User: The target is a LytTR family transcriptional regulator from Eubacteriales, possibly a single domain of it, and the binder is a nanobody.

Target: MKVDIRIDPACGEPAVTITAPALTDEIKALAARLEGGAALVGWDGARAVPLEEADILRCYGEEKGVRVQTPGGVYDLKERLYELEARLDRHAFARISHSEIVNLRKITALDLSLTGTIRITLAGGTVCYASRRYVKKIKEALGL

Starting design: EVQLVESGGGLVQAGGSLRLSCVASGITGPLEHYAWYRQPPGNERDWVATIFVRLKVYADSVKGRFTVSRDNAKNTLYLQMNSLEPEDTATYYCWDKNRNIWGQGTLVTVSS

This is the structural model for those sequences.
Amino acid sequence: MKVDIRIDPACGEPAVTITAPALTDEIKALAARLEGGAALVGWDGARAVPLEEADILRCYGEEKGVRVQTPGGVYDLKERLYELEARLDRHAFARISHSEIVNLRKITALDLSLTGTIRITLAGGTVCYASRRYVKKIKEALGL
Amino acid sequence: EVQLVESGGGLVQAGGSLRLSCVASGITGPLEHYAWYRQPPGNERDWVATIFVRLKVYADSVKGRFTVSRDNAKNTLYLQMNSLEPEDTATYYCWDKNRNIWGQGTLVTVSS
Repeated sequence: MKVDIRIDPACGEPAVTITAPALTDEIKALAARLEGGAALVGWDGARAVPLEEADILRCYGEEKGVRVQTPGGVYDLKERLYELEARLDRHAFARISHSEIVNLRKITALDLSLTGTIRITLAGGTVCYASRRYVKKIKEALGL
Repeated sequence: EVQLVESGGGLVQAGGSLRLSCVASGITGPLEHYAWYRQPPGNERDWVATIFVRLKVYADSVKGRFTVSRDNAKNTLYLQMNSLEPEDTATYYCWDKNRNIWGQGTLVTVSS
């Protein structure tokens, strides 16, 4: 993709024009990010899929990068977990370990009886565990 | 602008029941993230129950006896308290977690 930056002192607000031979999902995702980006872009191989933040169940690290789980599938993310933590809505998402962020709004059950962890069940049945270092933060985020 | 007002407290015999209400004025939209806390006489405020979206979670000391619920049409959060014991005696507070707003509390006294 070519980038050409032109400075025009007469320009009121900055503008972006995307010129492409076709309107692909990749171009739609790029446009969404440029519009101030409430949506993340997930990757299914080379295919770019725009994601709704409200649909995200969790983001987690694996050997080869960060993945996002949604009801529609699991995608790769280009962002690192610390970047996602800063970007995602702080009232809706919380870090539960060094390698995992969950959507608090998707929690359907908690088991608080376990020593040194919290067992978290998400919509769709996915089970996650908060690590010892994050137990206090998760309790505070949930108002426990 | 948002205000929380608890009601329904009072004196009750051990084994009895009470239903507390928390009316949230100035709210637009559903009651999303709320909690009940209680402060026993001479003690610190203790967590009782939380309701967040569809999640309801309770302190061990009240599990099975207390039930939290809400009616978004009335902007009201409820705490149903059954099988009350003297150790449940406290001022009960409603808390809007997202706005960090507390009500003024309602006193529950459970006599033996």

How does the binder sit?

Reply: Every structure and outcome here is computed, with no binding measured. Numbering is sequential along each chain, not by an antibody scheme.

The binder surrounds the target's C-terminal tail, L142 to L144. Its H33, Y37 and T50 hydrogen-bond to the backbone there, while W47, W95 and K97 rest against the tail. CDR2 residues F52, V53, L55 and V57 cover a stretch of the target between L104 and L112. In CDR1, E32 forms a salt bridge with target R105.

User: Predict how F52→L + R54→N + N98→R affects complex formation.

Reply: Complex formation is predicted to be favoured, and this variant becomes the parent. In CDR3, R98 replaces an asparagine with no steady contact. It forms a salt bridge with target D89, and lies against H91 with a backbone hydrogen bond to it, though it also nears the like-charged R105. In CDR2, N54 gains a hydrogen bond to the backbone of R105. L52 only grazes L104 and L142, where phenylalanine packed against both and R105, and binder T50 loses its packing on L144. The new polar contacts plausibly outweigh the lost packing, but no single change can take the credit.

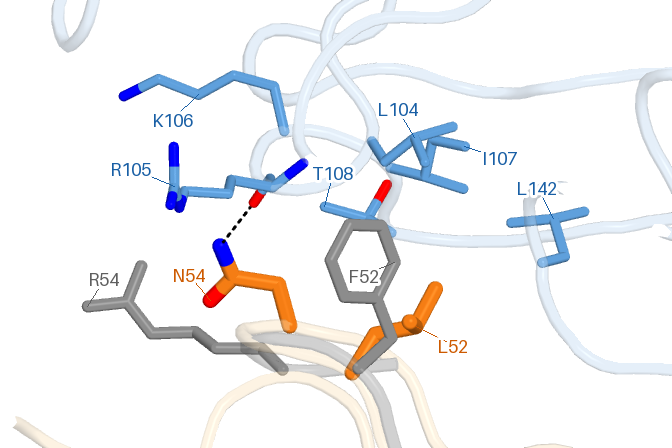
F52→L and R54→N near target L104 to T108 and L142, with old side chains gray, new ones orange and target residues blue. These views use one predicted model apiece and draw its polar contacts as dashes; the text counts only contacts that most of the models share.

User: Determine whether binding rises after A35→N.

Reply: Predicted binding rises, so N35 is carried forward. Alanine at this CDR1 position hardly reaches target G143, whereas asparagine settles against it, although binder T50 loses its hydrogen bond to that residue. Glycine leaves its backbone exposed, which probably suits a modestly longer, neutral polar neighbour.

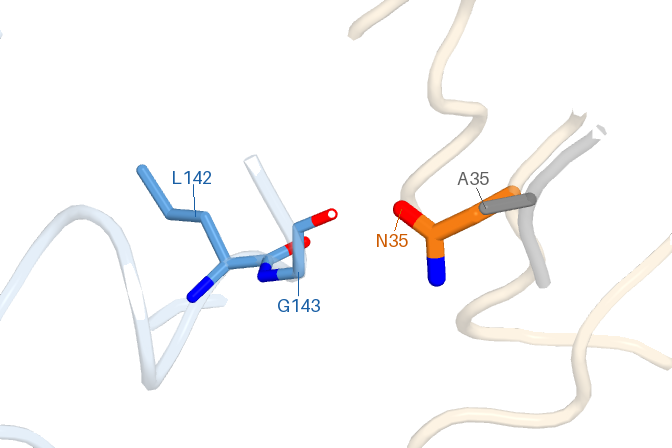
A35→N beside target L142 and G143.

User: Could E32→W + T50→K + R98→M give a tighter hold?

Reply: No, a far looser hold is predicted, and the parent stays. The variant has no reliable pose, so I can only reason from the parent. It gives up the salt bridges to target R105 and D89, and puts a charge in CDR2 beside the hydrophobic L142 and L144. Any of these could contribute.

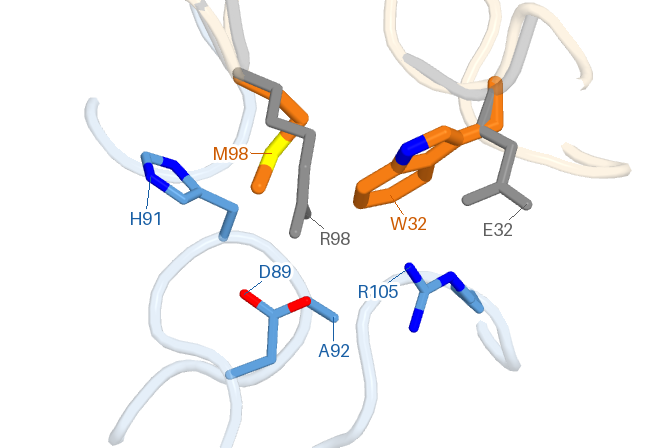
R98→M and E32→W laid onto the parent's pose, with target D89, H91, A92 and R105.

User: In the model, does T28→I + L55→V + R98→N tighten or loosen the complex?

Reply: Neither; the modelled complex is about as stable, and the parent is kept. Binder position 28 in CDR1 has no steady contact either way. V55 still lies along target I107 and A109, trading L110 for T108, while binder V57 gains packing on L110 and L112. N98 keeps contact with H91 but loses both the D89 salt bridge and the close approach to R105. That bridge therefore seems dispensable here, perhaps because a repulsion leaves with it.

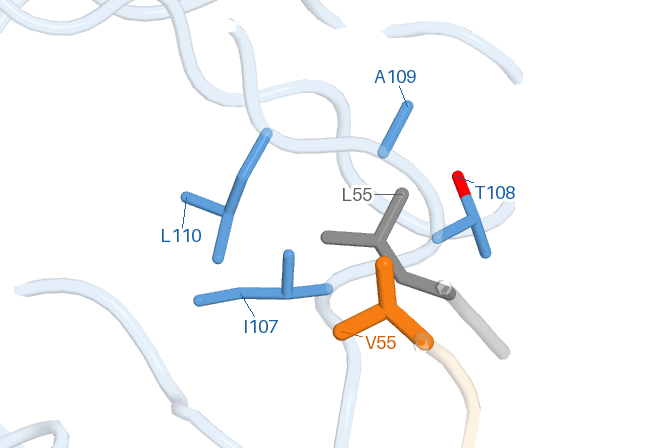
L55→V along target I107, T108, A109 and L110.

User: What is your best estimate for T50→R + V57→P + K97→S?

Reply: It weakens binding greatly, by this estimate, and is set aside. No dependable pose emerges. In the parent, binder K97 hydrogen-bonds to the backbone of target E140 and lies across A141 and G143, a reach serine probably lacks. Arginine at 50 again brings charge near the tail's leucines, and proline at 57 may distort the binder's strand. Their effects cannot be separated.

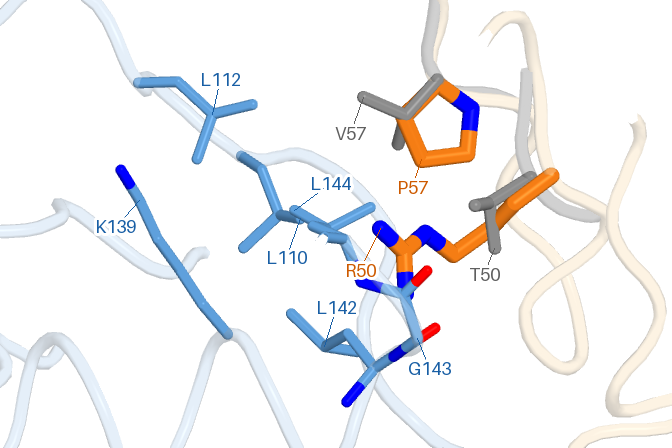
T50→R and V57→P laid onto the parent's pose, near target L110, L112, K139 and L142 to L144.

User: Is the K97→R variant going to bind worse?

Reply: Yes, it is predicted to bind worse, so lysine stays. Arginine makes the same hydrogen bond to target E140 and the same contacts with A141 and G143, so these do not explain the drop. Since the change comes alone, it does suggest that positive charge is not all this position needs.

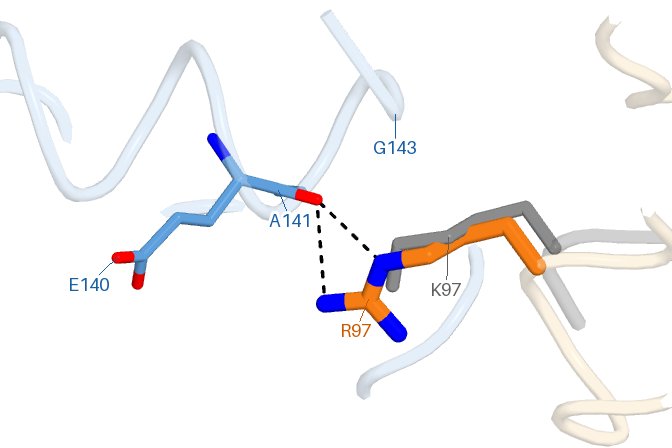
K97→R beside target E140, A141 and G143.

User: What happens to complex formation with E32→L + T50→S + L52→F?

Reply: It is predicted to be strongly disfavoured, and the parent stands. L32 merely brushes target R105, where glutamate formed a salt bridge. S50 touches the tail only lightly, as threonine did, and F52 packs against L142. Losing the charge pair is the likeliest cause, though it is not tested alone.

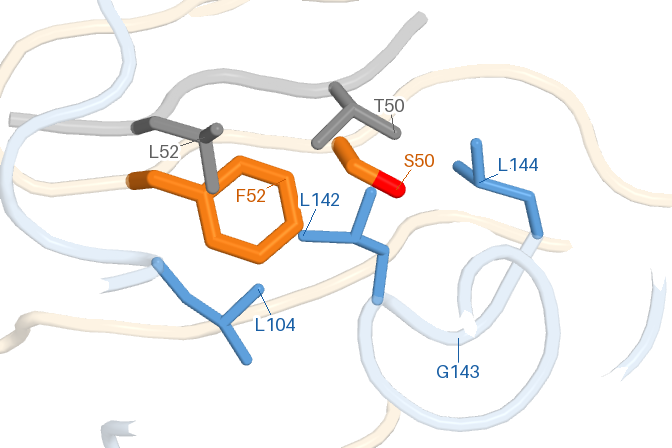
L52→F and T50→S near target L104, L142, G143 and L144.

User: Does binding rise after N54→R + V57→I + K97→R?

Reply: No, predicted binding falls sharply, so none of these is kept. R54 preserves the hydrogen bond to the backbone of target R105 and lies against K106 and T108, bringing its charge close to that of K106. I57 packs against L110, but binder L55 loses I107. R97 keeps lysine's contacts, yet is already unfavourable alone. Repulsion from K106 may add to that cost.

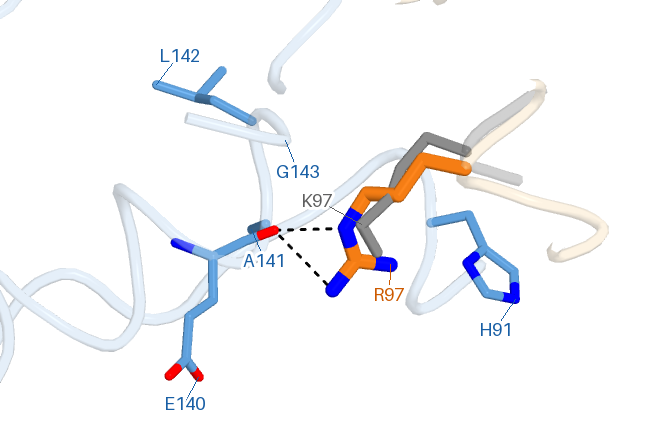
K97→R with target H91 and E140 to G143, the parent laid onto the new pose.

User: Could T50→M + V57→L + W95→Q tighten the hold?

Reply: No, the predicted hold stays similar, and the parent remains. M50 and L57 turn glancing contacts into packing against target L142 and L144, respectively, while Q95 in CDR3 loses tryptophan's contact with G143. Binder N35 swaps its G143 packing for a hydrogen bond to the backbone of L142, K97 gains contact with L142, and R98 adds a backbone hydrogen bond to H91. Gains and losses may cancel.

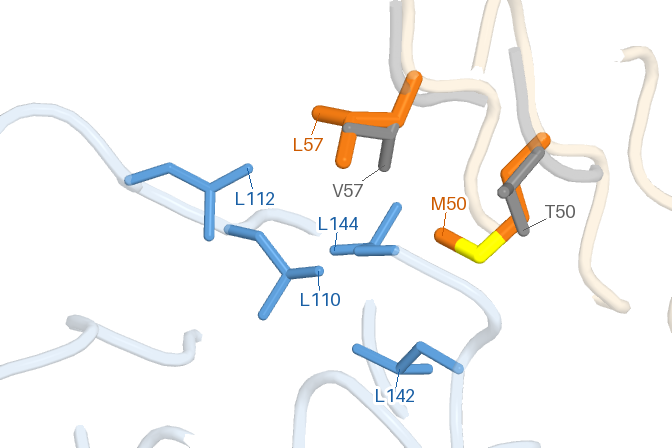
V57→L and T50→M near target L110, L112, L142 and L144.

User: How does the modelled complex respond to E32→Q + N35→Q + K97→L?

Reply: The modelled complex loosens greatly, and the variant is dropped. It has no trustworthy pose. Q32 lacks the charge to pair with target R105, L97 has no side-chain donor for the backbone of E140, and Q35 may be too long beside G143. All three are suspects.

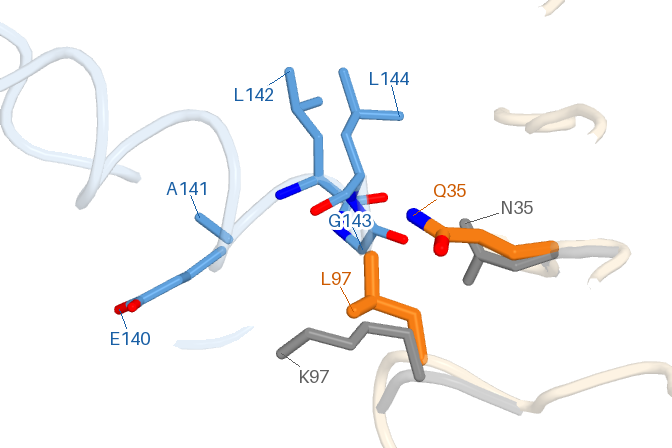
K97→L and N35→Q laid onto the parent's pose, beside target E140 to L144.

User: Would you estimate that E32→V + N35→D + W95→I strengthens, weakens or preserves binding?

Reply: It weakens binding greatly, by this estimate, leaving the parent in place. The model cannot position it with confidence. Valine forfeits the salt bridge to target R105, while both other changes alter side chains lying against G143. Aspartate has asparagine's size but lacks its hydrogen-bond donor, and may sit poorly near backbone carbonyls.

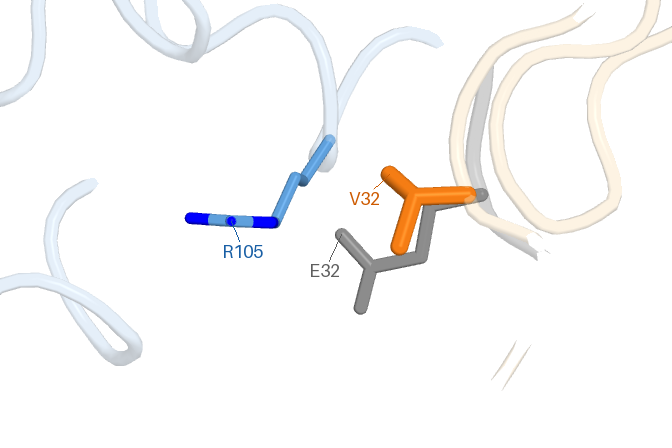
E32→V laid onto the parent's pose, beside target R105.

User: Will the T28→D + N35→D + V57→E variant bind worse?

Reply: Yes, far worse in the prediction, so it is not kept. Again there is no convincing pose, even with binder E32 intact. Position 28 has no steady contact in the parent, which points toward the acids beside target G143 and near the hydrophobic L110 and L112. Burying either charge could be costly.

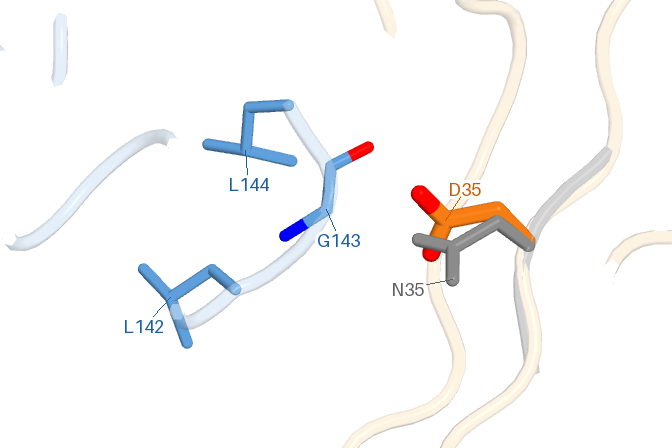
N35→D laid onto the parent's pose, beside target L142, G143 and L144.

User: Predict the effect of L52→M on complex formation.

Reply: It is predicted to leave complex formation about the same, and leucine stays. Methionine packs against target L104 and L142, which leucine only skims. The extra contact brings no clear benefit, so this position seems to accept either hydrophobic side chain.

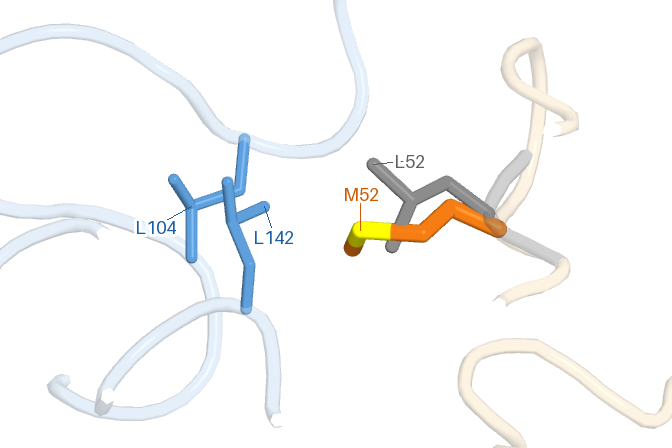
L52→M near target L104 and L142.

User: Determine whether T28→I + T50→V + V53→P raises binding.

Reply: Yes, predicted binding rises, and this becomes the parent. V50 replaces threonine's hydroxyl with a methyl group and packs against target L144, a good chemical match. P53 rests on R105 as valine did and may stiffen CDR2, while I28 still has no steady contact. Binder N35 also gains a hydrogen bond to the backbone of L142, and V57 packs against L110. The gain belongs to the three changes together.

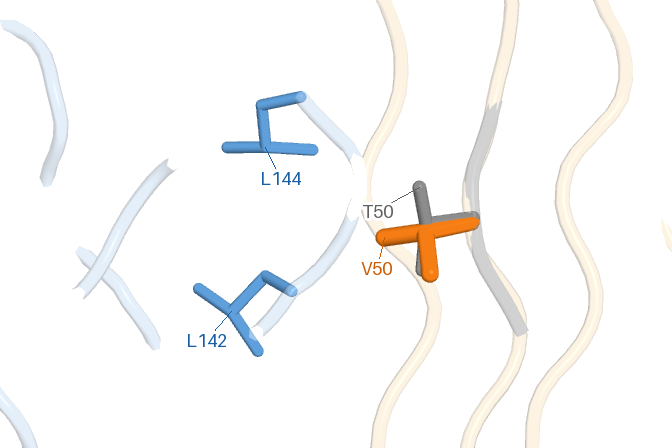
T50→V beside target L142 and L144.

User: Could N54→S + L55→F + R98→K give a tighter hold?

Reply: No, the predicted hold is far looser, so the parent stays. S54 keeps the hydrogen bond to target R105, and F55 covers I107, T108 and L110 but loses A109. K98 still touches H91, without the backbone hydrogen bond or the D89 salt bridge, and binder K97 loses A141. An earlier variant tolerates losing that bridge, so the bulky ring or the combined losses may matter more.

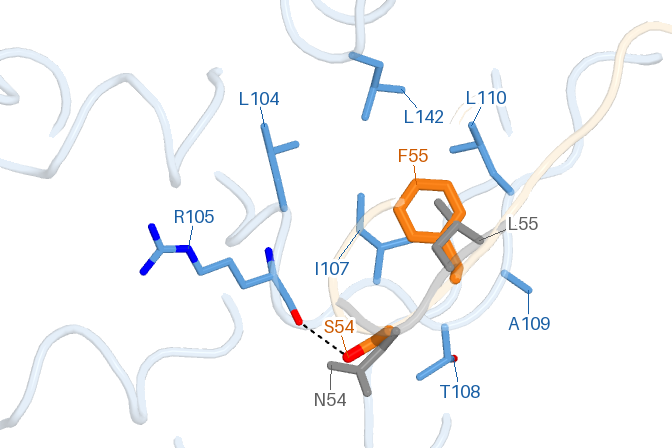
L55→F and N54→S near target L104, R105, I107 to L110 and L142, the parent laid onto the new pose.

User: Which design is best overall?

Reply: The one carrying T28→I + A35→N + T50→V + F52→L + V53→P + R54→N + N98→R. It has a confidently modelled interface and is predicted to bind far better than the start.

Final design: EVQLVESGGGLVQAGGSLRLSCVASGIIGPLEHYNWYRQPPGNERDWVAVILPNLKVYADSVKGRFTVSRDNAKNTLYLQMNSLEPEDTATYYCWDKRRNIWGQGTLVTVSS

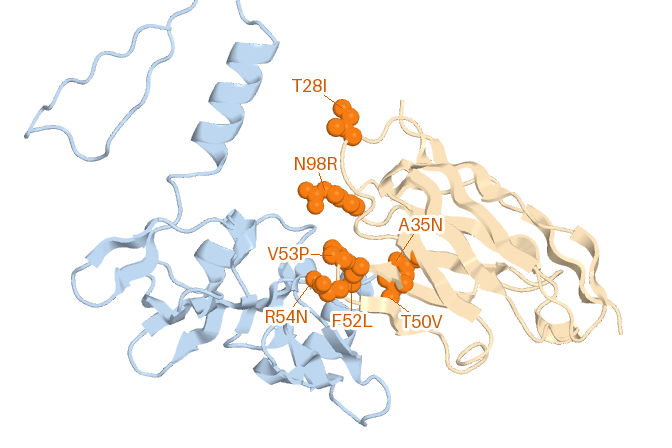
The whole final complex, target pale blue and binder pale orange, with side chains that differ from the start as orange spheres.

User: What does this target want from a binder?

Reply: The predictions favour neutral hydrogen-bond donors along the tail's backbone, supplied by binder H33, N35 and Y37, with lysine at 97 against target A141 and G143. Single changes support asparagine over alanine at 35 and lysine over arginine at 97.

They also favour hydrophobic cover: binder W47 and V50 on target L144, and L55 and V57 along I107 to L110. Position 52 takes leucine or methionine. Around target R105, they favour glutamate at 32, with P53 against it and neutral N54 bonding to its backbone. Binder R98 usefully reaches D89 and H91, though it and W95 can each be replaced in some combinations.

The changes to avoid are removing E32 or K97, putting charge at 50 or 57, and replacing N35 with aspartate or glutamine. Apart from K97→R, these appear only in combinations, so each individual penalty remains an inference.